# Tuning a minibinder against a thioredoxin domain-containing protein

The surface this binder covers is a patchwork of helices and loops on a thioredoxin domain-containing protein. Loops rich in glycine and proline run beside helices that mix nonpolar side chains with arginines and aspartates. The binder is a helical miniprotein of 63 residues.

Target sequence: MSVAQSHLDFPSNLPVPVDDGACAHLNGITLPSFTLTSTSAGTVDLSSLKGLTIVFCYPRTGAPGETVPESWNLIPGARGCTPQACSFRDTSAELRGLGVSHIFGFSTQDTAYQAELKERLHLPYDLLSDEELKWAEALKLPTFEWEGRRLVKRLAIAVEDGKIVKTWYPIFPPDRSAHEVIEWLKGAKKASE

Starting binder: MLTIPELVQRRLRERGYEPTLEQAERGYRYVRSVQGRRSYGRPVDLDDPEDVVEAGADHVYDF

Predicted structure:
């Protein structure tokens, strides 16, 4: 196997997502009251949380024993859920120091699947499951179909006391996602002075 | 003396997983491919084989 082929698994040949405007409606909306199952063995209603919450949405992750099909690598923005999750893990202390009260990952995978990822990657935050796409549909989040499943596209939001105050979409490369949030927090802090 | 991909494979075996050497090598190559990008909180030191092995193990099962 050539070095170029292994490098092509991520990220040099992945198609770059284009902003199609699918998240243009999100800034300024108040989240509906809705409970999502959480890897912390309970539920979370994002609309009721106090302080600043960051939610990063991802299509799906893999697990041991799964093979990444080549068709996945052709979908703009789909590959790279692990790098995104790790970037939030690795910056979580800085994010909290900048005033983030809550960090969550979000996908349509079930909670048992998400719990395996959280344990394997040692994620210091919970993952929220919208297996039936009810929260995603209420917010009109962008989705795509893959192998008979509807998955949420990669995006992130900042929520302050139940209201969306910032949206990141599209996100590419996925391992820069948390860095973009940090840059926003540093810029927003200066602007509010 | 084990190669870095073999160390990645061993590290995951110690945690109860059974990656192939090819999967371990993909995790290692991912870490190398992002050289120069910053990760706040716990950056990967590419000159520290232990840090590379830990980061590589994280990315073996990336989808």
């Amino acid at each position: 196997m050539s070095v170029a082929q292994s490098h092509l698994d991520f990220p040099s040949n992945l198609p770059v997502p284009v902003d199609d405007g699918a998240c243009a409606h999100l800034n300024g909306i108040t989240l509906p009251s809705f409970t999502l199952t959480s890897t912390s063995a309970g539920t979370v209603d994002l609309s009721s949380l106090k302080g600043l919450t960051i939610v990063f949405c991802y299509p799906r992750t893999g697990a041991p024993g799964e093979t990444v099909p080549e068709s996945w690598n052709l979908i703009p923005g789909a590959r790279g859920c692990t790098p995104q999750a790790c970037s939030f893990r690795d910056t979580s202390a800085e994010l909290r120091g900048l005033g983030v009260s809550h960090i969550f990952g979000f996908s349509t995978q079930d909670t048992a699947y998400q719990a395996e990822l959280k344990e394997r990657l040692h994620l210091p935050y919970d993952l929220l499951s919208d297996e039936e796409l009810k929260w995603a549909e209420a917010l009109k989040l962008p989705t795509f179909e893959w192998e008979g499943r509807r998955l949420v596209k990669r995006l992130a939001i900042a929520v302050e006391d139940g209201k969306i105050v910032k949206t990141w979409y599209p996100i590419f490369p996925p391992d820069r996602s948390a860095h973009e949030v940090i840059e926003w927090l540093k810029g927003a802090k200066k602007a509010s002075e | 003396m084990l190669t870095i991909p073999e160390l990645v494979q061993r590290r995951l075996r110690e945690r109860g997983y059974e990656p192939t050497l090819e999967q371990a090598e993909r995790g290692y190559r991912y870490v190398r491919s992002v050289q120069g990008r910053r990760s706040y909180g716990r950056p990967v030191d590419l000159d520290d084989p232990e840090d590379v092995v830990e980061a590589g193990a994280d990315h073996v099962y990336d989808f």

Every structure and every change in binding described here is predicted, not measured. Each round makes substitutions in the current lead, the best binder so far, and compares the result with it.

## Round 1: Tyr61→Arg and Phe63→Ala

The Tyr61→Arg, Phe63→Ala variant, set against the starting design, is predicted to be a far weaker binder. In the starting complex, binder Tyr61 rests against target Ala63, Pro64 and Arg120. Binder Phe63, the last residue of the chain, nestles among target Arg60, Thr61, Gly62, Val68, Pro69, Trp72 and Trp146.

The variant cannot be placed reliably on the target. Alanine would leave most of the ring's space empty, and arginine would bring positive charge near target Arg120, so either could be responsible. The starting design remains the current lead.

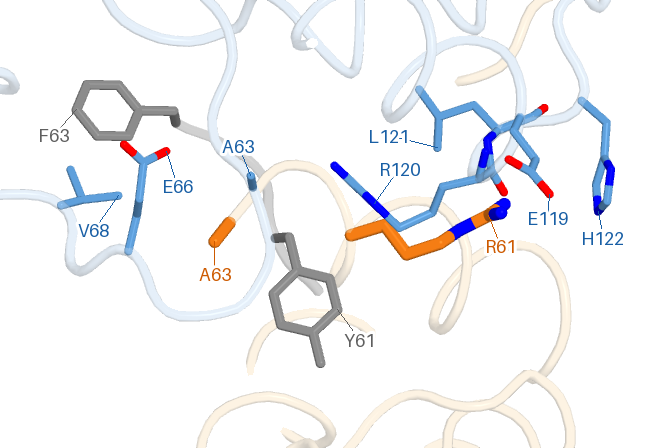
Phe63→Ala and Tyr61→Arg overlaid on the earlier pose near target Ala63, Val68 and Arg120, with old side chains gray, new ones orange and target residues blue. Throughout, dashed lines are the polar contacts of just the one model drawn; some don't hold up in repeat predictions, and the text doesn't count them.

## Round 2: Asp62→Tyr

The Asp62→Tyr variant is predicted to bind the target far worse. Binder Asp62, in the C-terminal loop, touches target Thr82 and hydrogen-bonds to it. With tyrosine, no dependable complex emerges. A bulky ring may be unable to reproduce the short carboxylate's interaction, and the aspartate stays.

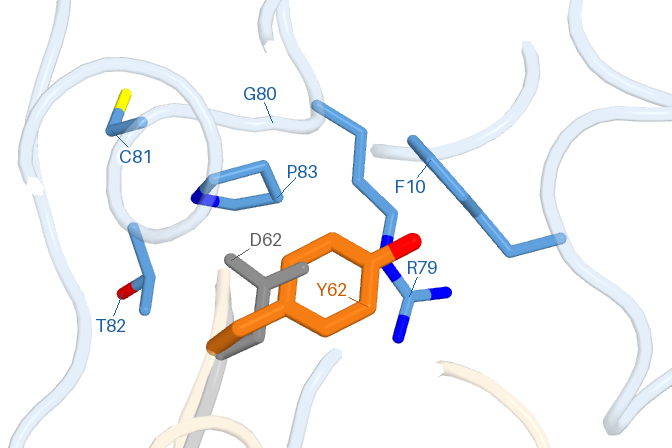
Asp62→Tyr, shown with target Arg79, Gly80, Thr82 and Pro83.

## Round 3: Asp58→Asn and Asp62→Asn

Carrying Asp58→Asn and Asp62→Asn, the binder forms a modelled interaction far weaker than the current lead's. Binder Asp58, in the third helix, lies against target Cys86 and Leu121 and makes a salt bridge with target Arg89.

Asparagine keeps roughly the shape of aspartate but removes its charge, which suggests that charge matters at one or both positions. The variant's placement is too uncertain to say more, and neither substitution is kept.

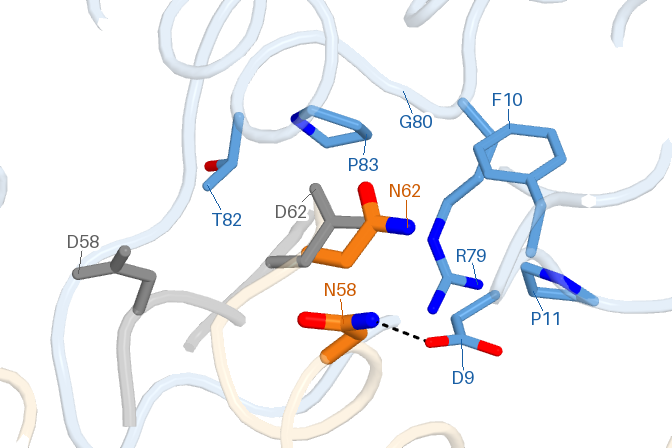
Asp62→Asn and Asp58→Asn, with target Phe10, Arg79, Thr82 and Pro83.

## Round 4: Arg29→Ala and Tyr61→Phe

With Arg29→Ala and Tyr61→Phe, predicted binding is about on par with the current lead. In the binder's second helix, Arg29 touches target Ser6, while its alanine replacement touches target Leu8. Binder Phe61 keeps the tyrosine's contacts with target Ala63, Pro64 and Arg120, and binder Tyr40 picks up target Arg176.

The tyrosine hydroxyl looks dispensable in this setting, although the two substitutions could be offsetting each other. The current lead is unchanged.

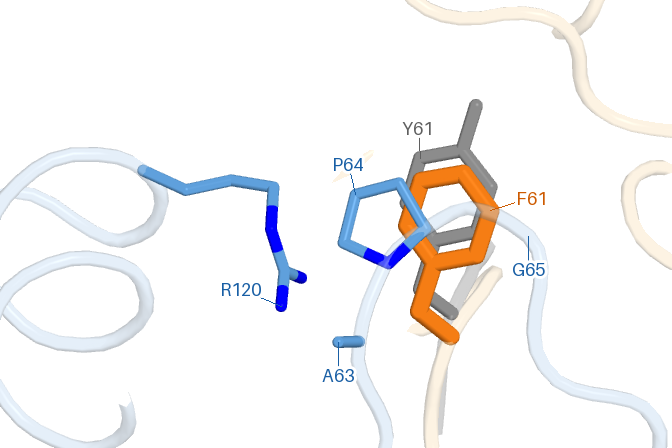
Tyr61→Phe beside target Ala63, Pro64, Gly65 and Arg120.

## Round 5: His59→Tyr and Phe63→Ile

The interface after His59→Tyr and Phe63→Ile is predicted to be less stable. At position 59, in the binder's third helix, tyrosine meets target Thr82 and Pro83 just as histidine does. Binder Ile63 retains target Arg60, Thr61, Gly62 and Val68, plus a backbone hydrogen bond to target Gly80, but loses target Pro69, Trp72 and Trp146.

Elsewhere, binder Tyr17 gains a hydrogen bond to target Glu116, and binder Arg26 reaches target Leu8. This round alone cannot assign the loss to either substitution, and the pair is dropped.

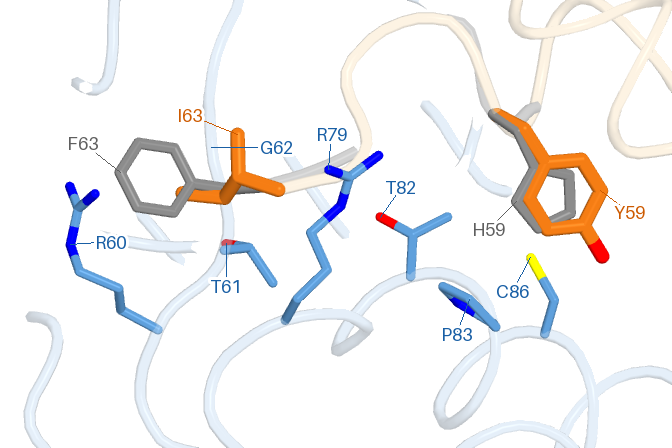
Phe63→Ile and His59→Tyr, with target Arg60, Thr61, Gly62, Thr82 and Pro83.

## Round 6: Tyr40→Leu and His59→Met

In terms of predicted binding, Tyr40→Leu with His59→Met is a step backward. Binder Tyr40 extends from a loop to target Thr91, Glu94, His179 and Ile182, while binder His59 sits on target Thr82 and Pro83.

Both substitutions replace a flat ring capable of hydrogen bonding with a nonpolar chain. That may spoil the fit at either site, but there is no trustworthy arrangement to inspect. Neither is carried forward.

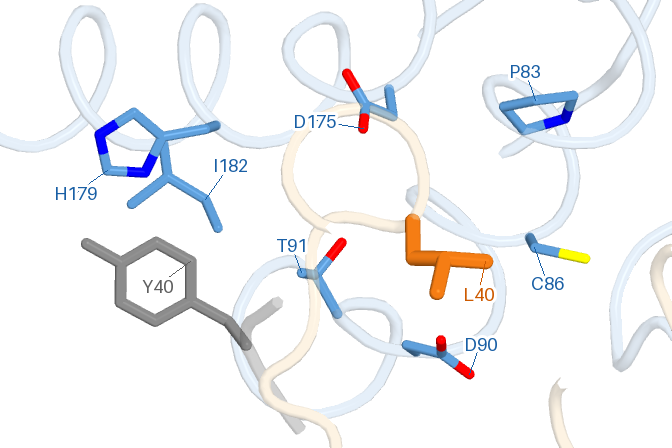
Tyr40→Leu overlaid on the earlier pose, near target Thr91, His179 and Ile182.

## Round 7: Asp62→Gly

Set against the current lead, the Asp62→Gly variant is computed to be a much weaker binder, and its position on the target is unresolved. Glycine removes the side chain next to target Thr82 and makes the backbone more flexible. Since a tiny residue fares badly just as tyrosine does, bulk alone is an unlikely explanation. Aspartate itself seems to contribute, and it stays.

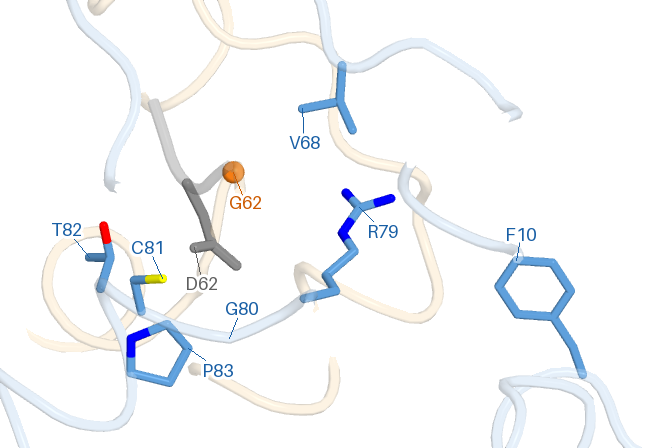
Asp62→Gly, with target Arg79, Gly80, Cys81 and Thr82.

## Round 8: Asp62→His and Phe63→Gln

The Asp62→His, Phe63→Gln variant is expected to bind far worse, and it yields no convincing complex. It removes the carboxylate near target Thr82 and puts a polar amide where a ring meets target Val68 and Trp72. Either change could unsettle the binder's tail, and both are discarded.

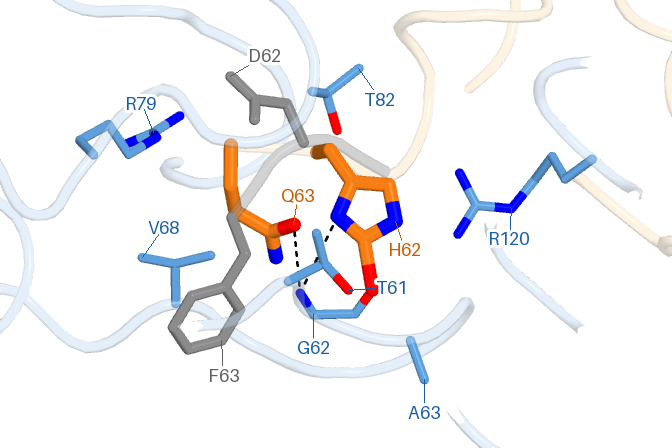
Phe63→Gln and Asp62→His, with target Thr61, Val68, Arg79 and Thr82.

## Round 9: Phe63→Ile

Carrying Phe63→Ile alone, the binder forms a predicted interaction stronger than the current lead's. Isoleucine again holds target Arg60, Thr61, Gly62 and Val68 and the backbone bond to target Gly80, while giving up target Pro69, Trp72 and Trp146. Binder Tyr30 gains contact with target Pro11.

A branched hydrophobic side chain apparently suits this site, although the contacts do not clearly explain the gain. The result also points to His59→Tyr as the liability in round 5. The Ile63 variant becomes the current lead.

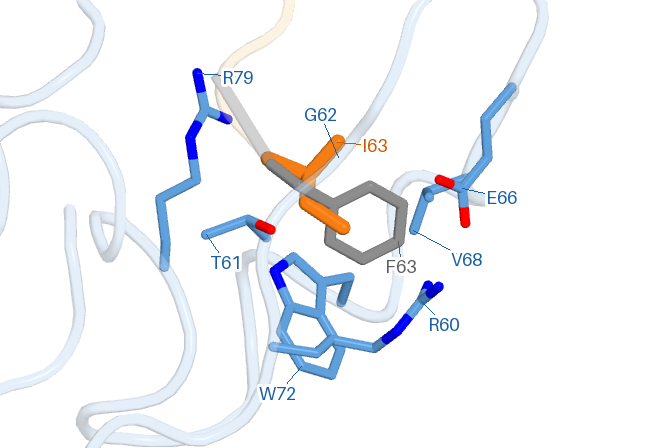
Phe63→Ile among target Arg60, Thr61, Gly62, Val68 and Trp72.

## Round 10: Arg13→Glu and Gly41→Ser

Arg13→Glu and Gly41→Ser together give a better predicted binder than the current lead. Position 13, in the binder's first helix, has no lasting contact with the target before or after. In the binder's loop, Gly41 only grazes target Thr91, and Ser41 only grazes target Asp175.

Nearby, binder Ser39 gains a hydrogen bond to target Asp175, while binder Tyr30 loses target Pro11. Serine may steady the loop, or the shift in overall charge may help. Both substitutions join the current lead.

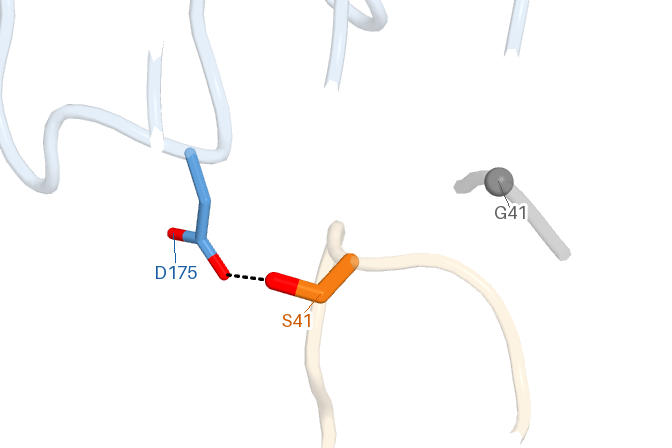
Gly41→Ser near target Asp175, with the old binder overlaid on the new pose.

## Round 11: Tyr61→Phe

After Tyr61→Phe, the modelled interface is far less stable. The ring still meets target Pro64 and Arg120 but loses target Ala63. Binder His59 also loses touch with target Thr82, and binder Asp62 loses its hydrogen bond to that threonine's backbone.

Removing the hydroxyl seems to disturb the neighbouring residues here. The same substitution shows no net cost in round 4, with a partner substitution and an earlier lead, so its effect probably depends on context. Tyrosine stays.

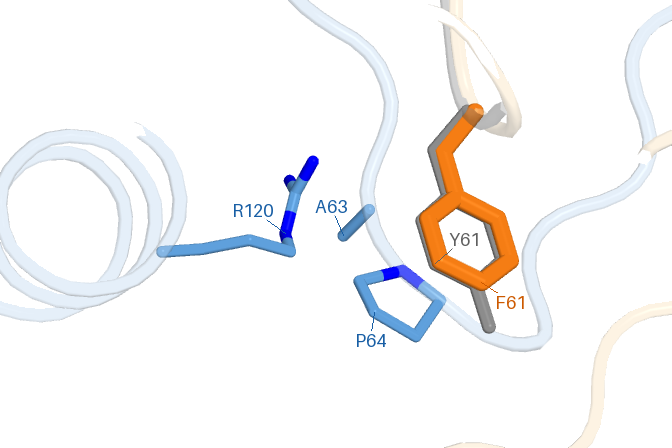
Tyr61→Phe against target Ala63, Pro64 and Arg120.

## Round 12: Glu22→Asp and Tyr40→Leu

For predicted binding, Glu22→Asp with Tyr40→Leu is a large step backward. In the current lead, Glu22 of the second helix touches target Leu8, and binder Tyr40 now lies against target Arg176 and His179. The variant has no well-defined docking position.

Aspartate shortens the reach of one side chain, and leucine removes the flat face of the other. Tyr40→Leu has now appeared in two losing pairs, which is suggestive but does not isolate it. The current lead stands.

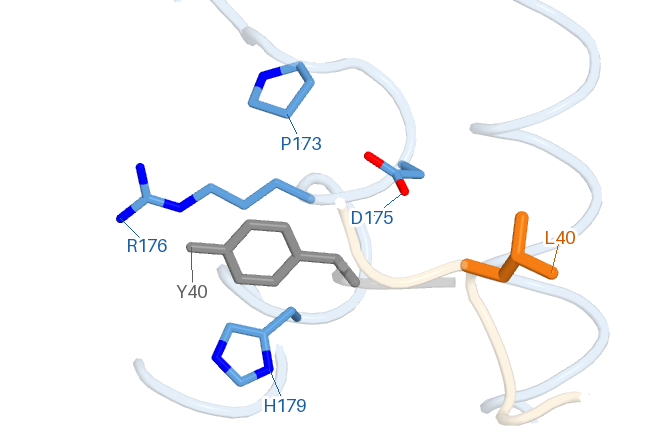
Tyr40→Leu overlaid on the earlier pose, with target Pro173, Asp175, Arg176 and His179.

## Round 13: Ser33→Glu and Ile63→Phe

The Ser33→Glu, Ile63→Phe variant is predicted to be a stronger binder than the current lead. The restored ring regains target Trp72 and Trp146, and its backbone hydrogen-bonds to that Trp72, though the bond to target Gly80 is gone. In the binder's second helix, Ser33 just brushes target Phe10, whereas Glu33 sits near the like charge of target Asp9, hardly an obvious benefit.

Other contacts reorganize. Target Asp175 gains a salt bridge with binder Arg38 and a hydrogen bond from binder Tyr40, replacing that from binder Ser39. Binder Arg15 bonds to the backbone of target Arg120, while target Thr82 loses its contact with binder His59 and its hydrogen bond with binder Asp62.

Given round 9, the ring cannot simply be credited with the gain. Both substitutions are carried forward.

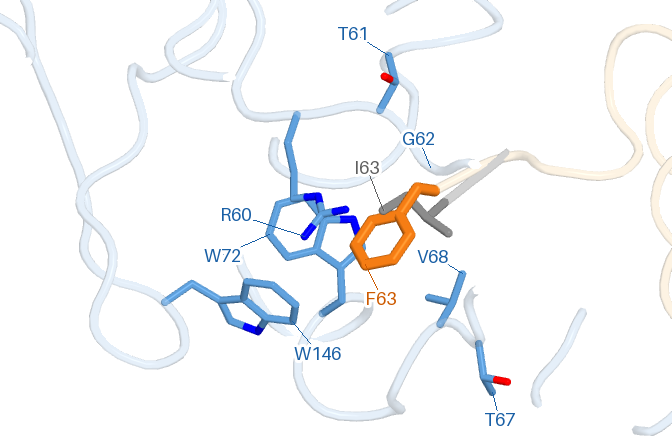
Ile63→Phe among target Arg60, Val68, Trp72 and Trp146.

## Round 14: Arg15→Ser and Phe63→Gln

The Arg15→Ser, Phe63→Gln variant is computed to bind much worse. From the binder's first helix, Arg15 hydrogen-bonds to target His122 and the backbone of target Arg120, a span probably beyond serine. Glutamine again offers a polar group to a site that accepts phenylalanine or isoleucine. With no reliable complex, both explanations remain inferences, and neither substitution is kept.

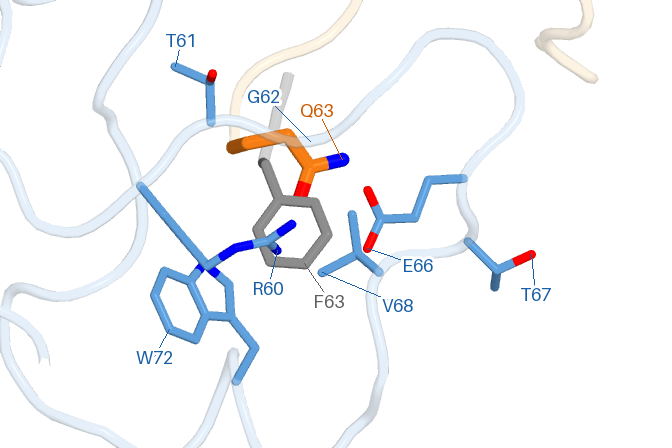
Phe63→Gln, with target Arg60, Thr61, Gly62, Val68 and Trp72.

## Round 15: Arg38→Tyr and His59→Val

Carrying Arg38→Tyr and His59→Val, the binder is predicted to interact far more weakly than the current lead. Binder Arg38, in a loop, touches target Pro173 and pairs with target Asp175. Tyrosine contacts target Phe172 and Pro173 but forfeits the salt bridge. Binder Val59 keeps the histidine's contact with target Pro83.

The whole binder shifts. Its Tyr30 and Asp62 now engage target Arg79, and its Val34 meets target Leu14, but its Tyr40 leaves target Asp175 and its Arg15 loses the bond to target Arg120. The new contacts apparently do not repay those losses, and the current lead is retained.

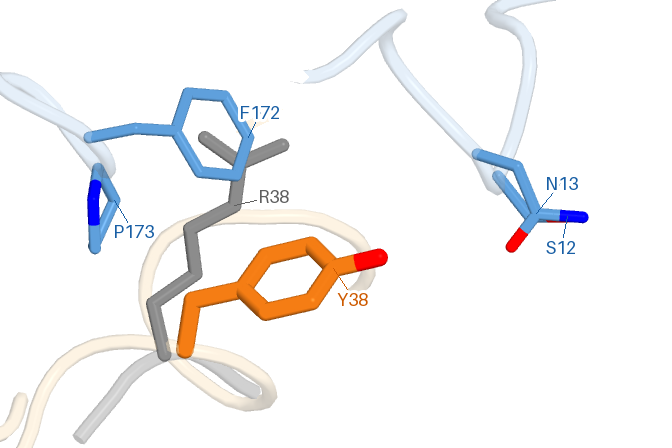
Arg38→Tyr near target Phe172 and Pro173, with the old binder overlaid on the new pose.

## Round 16: Arg15→Leu and Tyr61→Glu

Arg15→Leu and Tyr61→Glu make for a far poorer predicted binder, with no settled position on the target. Leucine cannot supply arginine's hydrogen bonds to target Arg120 and His122. Glutamate might seem a good partner for target Arg120, but it sacrifices the ring that lies against that residue and target Ala63 and Pro64. Either loss could matter, and neither substitution is adopted.

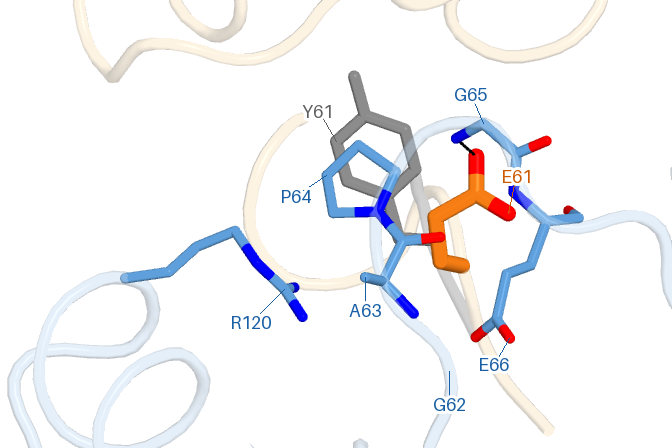
Tyr61→Glu beside target Ala63, Pro64, Glu66 and Arg120.

## What this target wants from a binder

The best design is the lead from round 13, predicted to bind far better than the start. It carries Arg13→Glu, Ser33→Glu and Gly41→Ser, with position 63 back to phenylalanine.

Final binder: MLTIPELVQRRLEERGYEPTLEQAERGYRYVREVQGRRSYSRPVDLDDPEDVVEAGADHVYDF

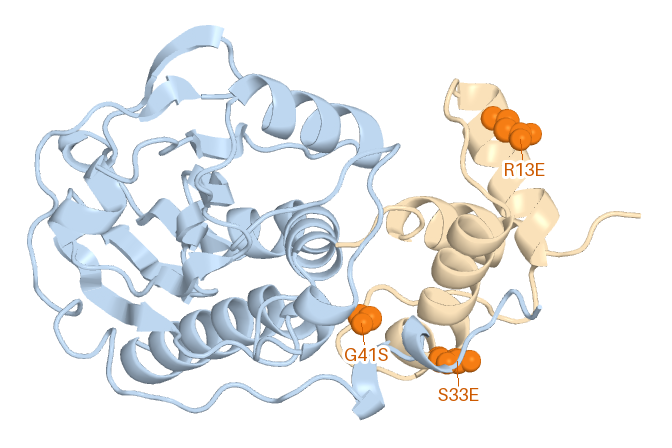
The final complex, with the target pale blue, the binder pale orange and side chains that differ from the start as orange spheres.

The predictions favor a binder whose C-terminal stretch mixes acids with hydrophobic side chains. Binder Asp58 pairs with target Arg89, and binder Asp62 sits at target Thr82, where both tyrosine and glycine fare badly. Binder His59 rests on target Pro83, and no variant replacing it does as well. Binder position 61 favors a ring against target Pro64 and Arg120, most safely tyrosine. Binder position 63 takes phenylalanine or isoleucine beside target Val68, depending on the surrounding sequence.

Farther out, the favored design uses its Arg38 and Tyr40 to engage target Asp175, and its Arg15 to reach target Arg120 and His122. The predictions discourage neutralizing the two aspartates, putting small or polar residues at binder position 63, and replacing those outer side chains, although most of that evidence comes from paired substitutions. None of the retained substitutions makes a clearly favorable contact of its own, so they may help indirectly, by changing how the established contact residues meet the target.